User: The target is a DNA binding HTH domain-containing protein from Gammaproteobacteria.

Target sequence: MASPERQALLDALVRHRWQPGPAAQALGISRATLYRRVKQHGIEMPRAKREPACSSHGGNHGPAGSP

Starting minibinder: SSEPEKEVDLAIDIAEDIIKDAEQGSNEEANKKEAKEVIEIIIELIQKHFPDEEIIQIIEEKKKLLDGDYDEIIKALKVLLEILKELLKKLAAQ

A model of the two together, with the target as the first chain:
């Protein structure tokens, strides 16, 4: 079941392009707390720096990677 | 991208952000406290996934720096970060 806390974590991470420092600051929590909450809530972090676009589905500059 | 690999990747990003703040001189007291917390996270990840006797000895040595000054704590974080990056390579090769 999704909780308000999980949604707030996800919203902050998305808003700050999955950068943990800015996201933690926006939420008013430490970076260590952010790590533990992301793990606790099963939030999957994108791997944009490691994976090329894994699909030729049509996006020339599509941001959609897959895990 | 296994679950341990994702956890290690996030911990690396956070550690690098802390080191960047230390180099910029940002809010030393808060950054020092967070560095200690992240060191504990990194140690847990290394001990769980990389049980190597020599690495365990390095961890015990760096734990002693947690009671040190800011520079010592950041130095400890940098050493443990390098070990965590080696763990990431091991996990990615699986």
């Amino acid at each position: 079941m999704a909780s308000p806390e999980r949604q707030a974590l996800l919203d902050a991470l998305v808003r700050h392009r999955w950068q943990p420092g800015p996201a933690a600051q926006a939420l008013g929590i430490s970076r260590a707390t952010l790590y533990r909450r992301v793990k606790q809530h099963g939030i999957e972090m994108p791997r944009a720096k490691r994976e090329p676009a894994c699909s030729s589905h049509g996006g020339n500059h599509g941001p959609a990677g897959s895990p | 991208s296994s679950e341990p690999e994702k956890e290690v990747d996030l911990a690396i990003d956070i550690a690098e952000d802390i080191i960047k703040d230390a180099e910029q001189g940002s809010n030393e007291e808060a950054n020092k406290k967070e560095a200690k917390e992240v060191i504990e996270i990194i140690i847990e990840l290394i001990q769980k996934h990389f049980p190597d006797e020599e690495i365990i000895q390095i961890i015990e040595e760096k734990k002693k720096l947690l009671d040190g000054d800011y520079d010592e704590i950041i130095k400890a974080l940098k050493v443990l970060l390098e070990i965590l990056k080696e763990l990431l390579k091991k996990l990615a090769a699986q």

Expert: Each effect comes from comparing modelled interfaces, so structures and outcomes alike are computed, not measured.

User: What does A11P+I41L+L45R do to the binder?

Expert: It ranks worse than the starting design. P11 rests against target Y35, which A11 only grazes, while L41 keeps target A32 and Y35 but loses R36. R45, like L45, hardly reaches Y35. The binder shifts, bringing its V8 against target P46 and breaking the salt bridges from its E7 and D9 to target K39 and R47. Proline may strain the first helix, though no replacement is tested alone.

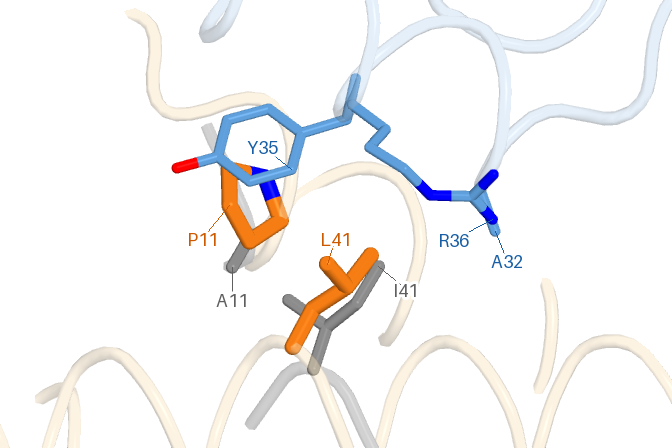
Binder replacements I41L and A11P near target A32, Y35 and R36, with old side chains gray, new ones orange and target residues blue. Throughout, dashed lines are the polar contacts of just the one model drawn; a bond that most other predictions lack is treated as absent in the text.

User: And E34L+I41K+A92S?

Expert: The predicted effect is strongly negative, with no reliable placement of the binder. In the starting design, E34 lies against target S30 and holds R31 by a salt bridge and a backbone hydrogen bond, which leucine's side chain cannot supply. K41 would put a positive charge near target R36, where isoleucine packs. Either could matter more than position 92, which only skims target R50.

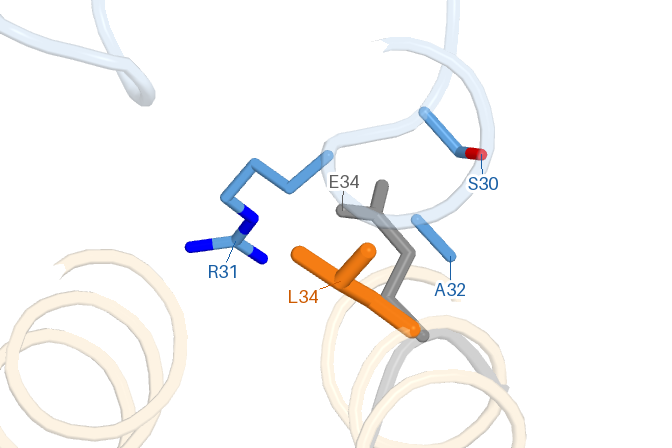
E34L laid onto the earlier pose, with target S30, R31 and A32.

User: How does E37M+E44D+L88V fare?

Expert: This mutant is much less likely to bind, by the model, and its position is uncertain. Methionine cannot reproduce binder E37's hydrogen bond to target S30, and aspartate may be too short for binder E44's salt bridge with target R36. L88 is only at the fringe of target R50, so the polar contacts are the likelier cause.

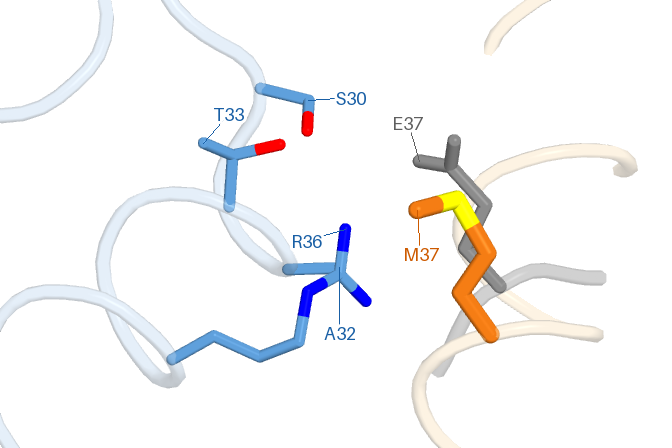
E37M beside target S30, A32, T33 and R36.

User: What about S1Q alone?

Expert: Predicted binding is essentially unchanged. The longer Q1 lies against target R47, which serine scarcely reaches, but binder D9 loses its salt bridge to that arginine. The gain and loss may cancel.

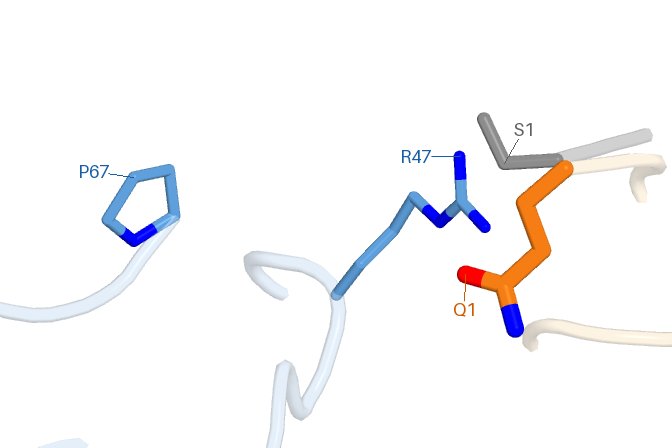
S1Q with target R47 and P67.

User: What happens with D13V+V38M+I41Y?

Expert: That combination is computed to be unfavorable. V13 sits on target P20 as aspartate does, M38 reaches beyond target A32 to Y35, and Y41 keeps A32 and Y35 while hydrogen bonding to R36. Binder D9 loses its salt bridge with target R47. The larger side chains may crowd the target helix, but the contacts give no clear explanation.

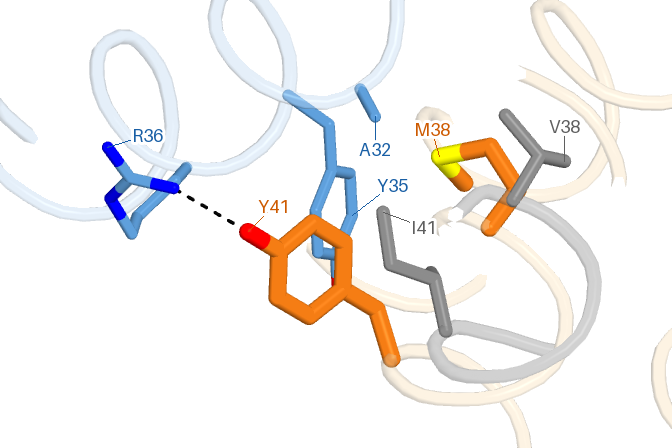
I41Y and V38M with target A32, Y35 and R36.

User: And S1P+E5M+A11F?

Expert: It ranks far worse, and the model cannot settle on a bound arrangement. M5 removes the charge that pairs binder E5 with target R47, an arginine that S1 only brushes. F11 puts a large ring where alanine just meets target Y35. Lost attraction and crowding are both plausible.

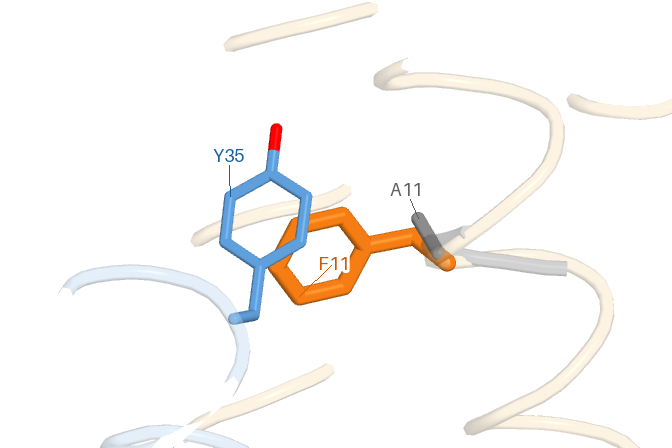
A11F laid onto the earlier pose, beside target Y35.

User: What is the effect of K6H+E7R+E37F?

Expert: Predicted binding is weaker. H6 touches target E44 and M45 but lacks lysine's salt bridge to E44. R7 lies against target Y35 and K39, replacing an attraction to K39 with a like charge. F37 keeps target A32 without the hydrogen bond to S30, and binder I18 leaves target R31. The added packing apparently does not make up for the lost polar contacts.

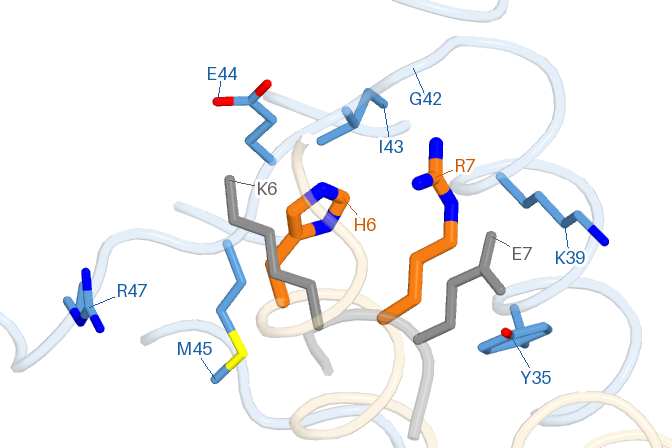
E7R and K6H with target residues including Y35, K39, E44 and M45.

User: What does D13N do?

Expert: The predicted effect is positive, making this mutant the current lead. D13 rests on target P20, whereas N13 only lightly meets P20 and A48. Binder S1 gains a hydrogen bond to target R47, and binder I18 loses contact with target R31. A neutral amide may be easier to accommodate beside proline than a charge with no partner, though the contacts alone do not establish that.

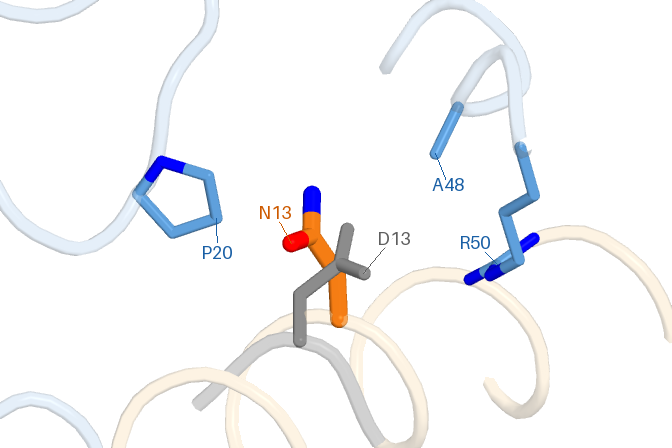
D13N with target P20, A48 and R50.

User: What if D9E is added to that?

Expert: Predicted binding is far weaker. In the current lead, binder D9 hydrogen bonds to the backbone of target A48 and forms a salt bridge with R50, but E9 keeps no stable contact. Binder S1 loses its hydrogen bond to target R47, and binder E3 approaches the like-charged target E44. New packing of binder K6 on target E44 and I18 on target R31 does not compensate. Since the charge is unchanged, aspartate's shorter reach seems to be what fits.

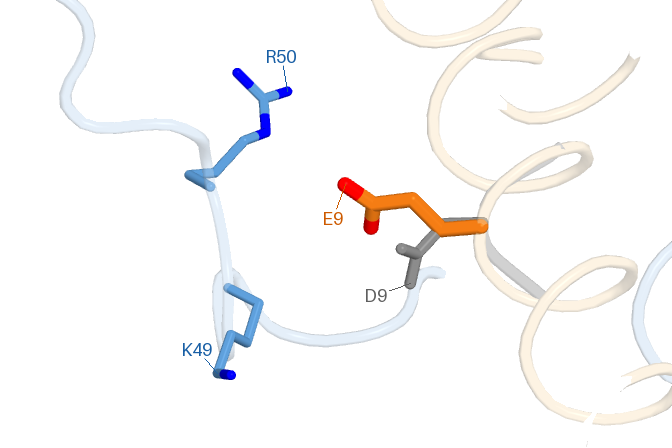
D9E with target K49 and R50, the old binder laid onto the new pose.

User: How about K6R+D17E+I41V?

Expert: This mutant ranks better and becomes the current lead, keeping N13. E17 retains the salt bridge with target R31, and also lies against P20 and hydrogen bonds to the backbone of G21. R6 packs against target E44 instead of forming a salt bridge. The smaller V41 keeps target Y35 but gives up A32 and R36, and binder E7 gains contact with Y35. Glutamate's extra reach is an appealing explanation, but the credit belongs to the set.

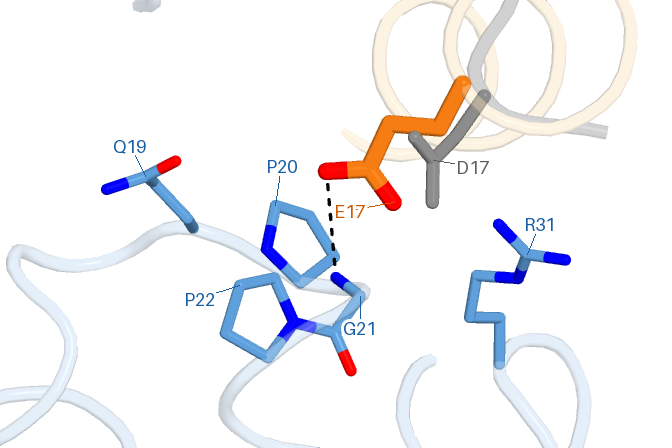
D17E with target residues including P20, G21 and R31.

User: And S1D+R6E+L45I?

Expert: It is computed to be strongly unfavorable. D1 loses serine's contact with target R47, and E6 puts a negative charge beside target E44, where arginine sat. I45 makes fuller contact with target Y35, but binder D9 loses its hold on target R47 and the A48 backbone. Repulsion at position 6 may help dislodge this end of the helix.

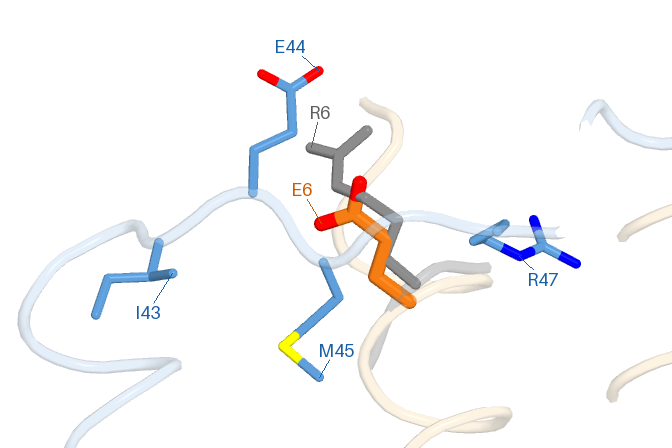
R6E with target I43, E44, M45 and R47.

User: What comes of E29A+I46L+A92E?

Expert: The mutant is more likely to bind, by the model, so all three replacements enter the current lead. Positions 29 and 46 have no lasting target contact before or after. E92, in the binder's fourth helix, forms a salt bridge with target R47 that alanine cannot make. That is the visible gain, although the other replacements could act through the binder's fold.

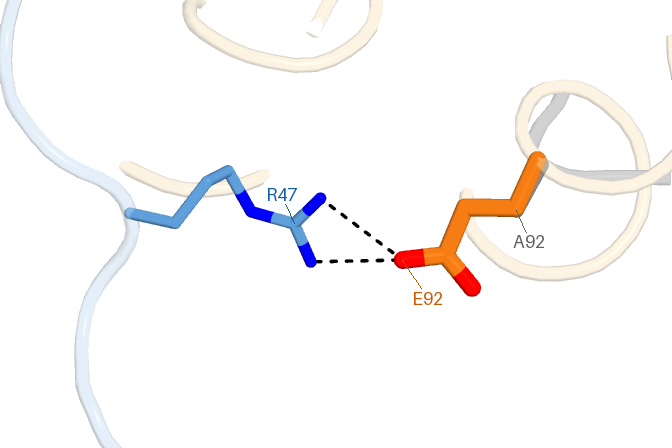
A92E with target R47.

User: What about A30R+K32E+K85E?

Expert: It ranks about the same, and the current lead stays. None of these binder positions engages the target with either side chain, which probably explains why such different charges are tolerated.

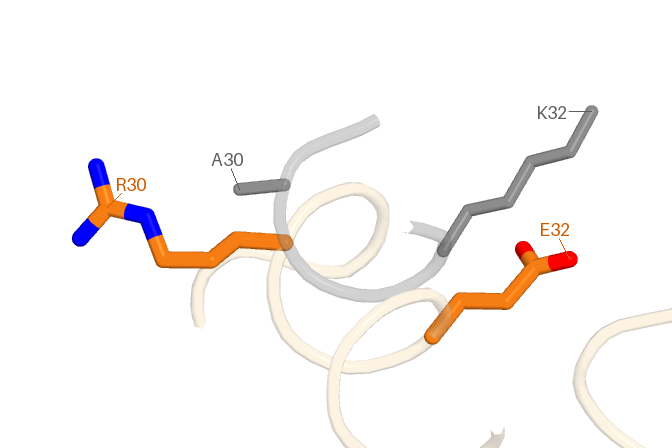
A30R and K32E, with no target residue close enough to draw.

User: How does S1Q+I14Y+V38M compare?

Expert: The predicted effect is negative, and large. Y14 keeps isoleucine's contacts with target P20 and R31 and extends to L34 and Y35. M38 stays on target A32, while Q1 loses serine's hydrogen bond to R47. Binder I18 and E34 gain packing on target R31, and E7 trades packing on target Y35 for a backbone hydrogen bond, but D9 lets go of target R47. S1Q alone is neutral in the starting design, so I suspect the bulk at 14 or 38.

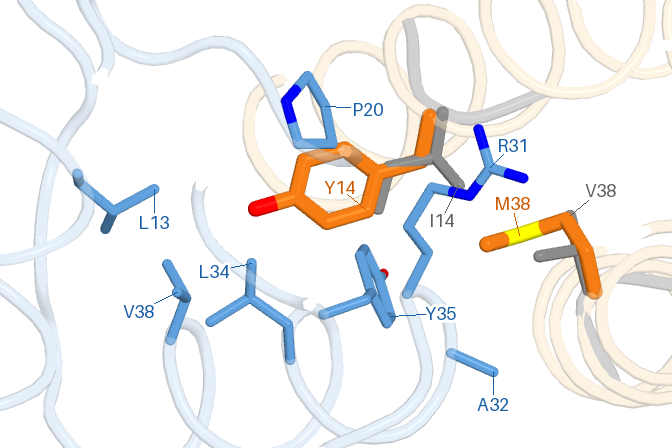
I14Y and V38M with target residues including P20, R31, A32 and Y35, the old binder laid onto the new pose.

User: And D71R?

Expert: The predicted effect is negligible. Neither aspartate nor arginine at this site in the binder's fourth helix makes a steady target contact, so the charge reversal appears too remote to matter.

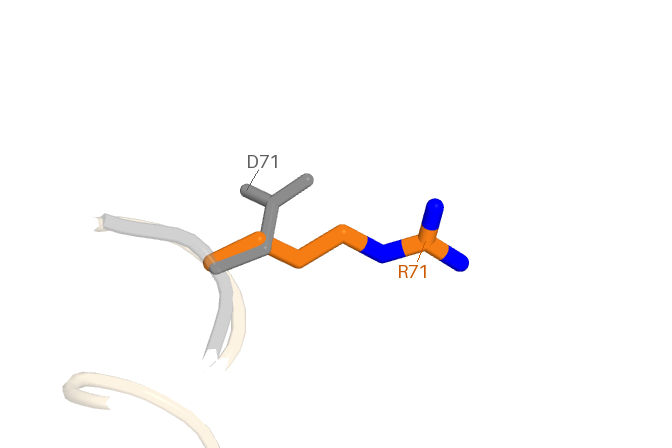
D71R, with no target residue close enough to draw.

User: What does K48A do?

Expert: Predicted binding hardly changes, so it is not carried forward. Alanine removes the positive charge of binder K48 from beside target K39, and binder E7 gains a salt bridge with K39. Both look helpful, and the contacts do not explain the lack of benefit.

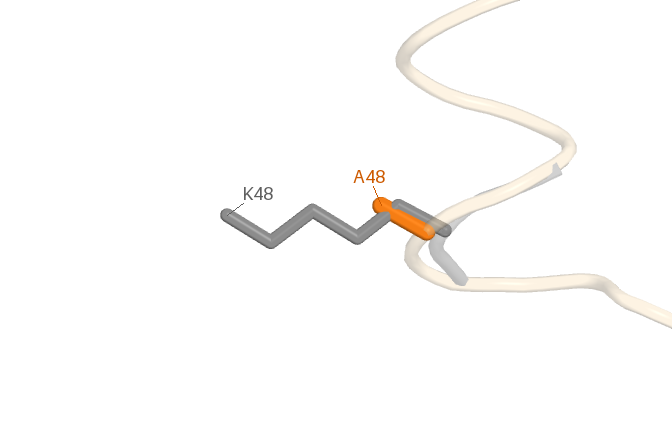
K48A, with no target residue close enough to draw.

User: What about I14Y+E17R+E37M?

Expert: It ranks much worse, with no trustworthy bound structure. In the current lead, I14 fits against target P20 and R31, E17 holds R31 and the G21 backbone, and E37 hydrogen bonds to S30. The mutant would add bulk at 14, face R31 with another arginine and remove the bond to S30, any of which could be responsible.

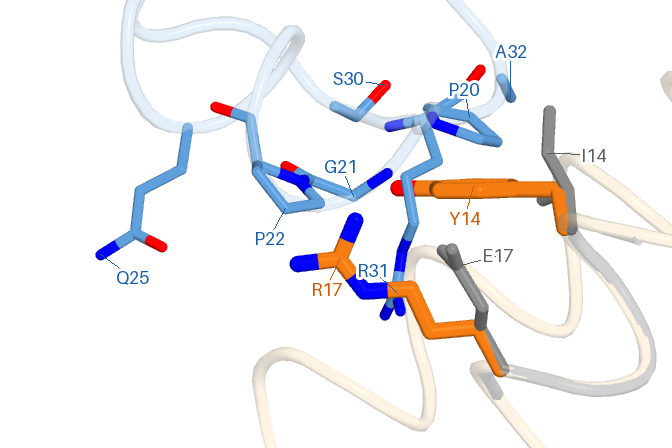
I14Y and E17R laid onto the earlier pose, with target residues including P20, G21 and R31.

User: Which design is best overall, and what does this target want from a binder?

Expert: The best carries K6R+D13N+D17E+E29A+I41V+I46L+A92E. It ranks far better than the start, and its interface is predicted with confidence.

Final sequence: SSEPEREVDLAINIAEEIIKDAEQGSNEAANKKEAKEVIEVIIELLQKHFPDEEIIQIIEEKKKLLDGDYDEIIKALKVLLEILKELLKKLEAQ

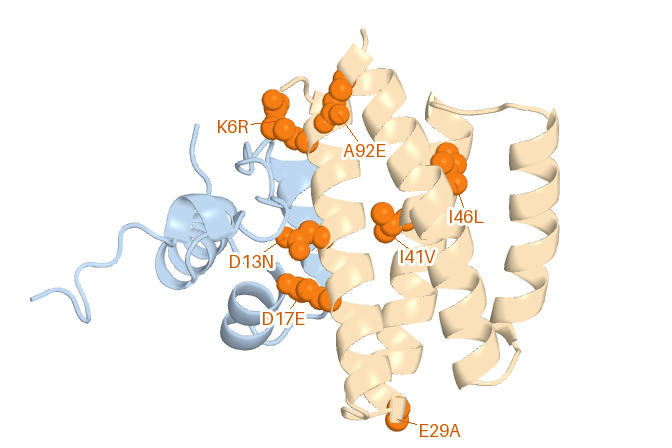
The final complex, with the target pale blue, the binder pale orange and side chains that differ from the start as orange spheres.

The predictions favor a compact nonpolar center on the binder's first two helices. Binder L10 lies against target P20, Y35, V38 and M45, I14 against P20 and R31, and A11 and V41 against Y35, while binder V38 covers target A32. Mutants with aromatic rings at 11, 14 or 41, or methionine at 38, all rank worse, though always alongside other replacements.

Around that center, the model favors acidic side chains facing the target's arginines. Binder E17, D21 and E34 pair with target R31, binder E44 with R36, D9 with R47 and R50, and E92 with R47. Binder E37 adds a hydrogen bond to target S30. The clearest lessons come from single replacements: position 9 prefers aspartate to glutamate, and position 13 prefers asparagine to aspartate, so length and placement matter as well as charge.

The predictions argue against an acid at binder position 6, facing target E44, against arginine at 7 or 17, and against trading the glutamates at 34 and 37 for nonpolar side chains, although these inferences come from combined replacements. The charge changes tried away from the interface have little predicted effect.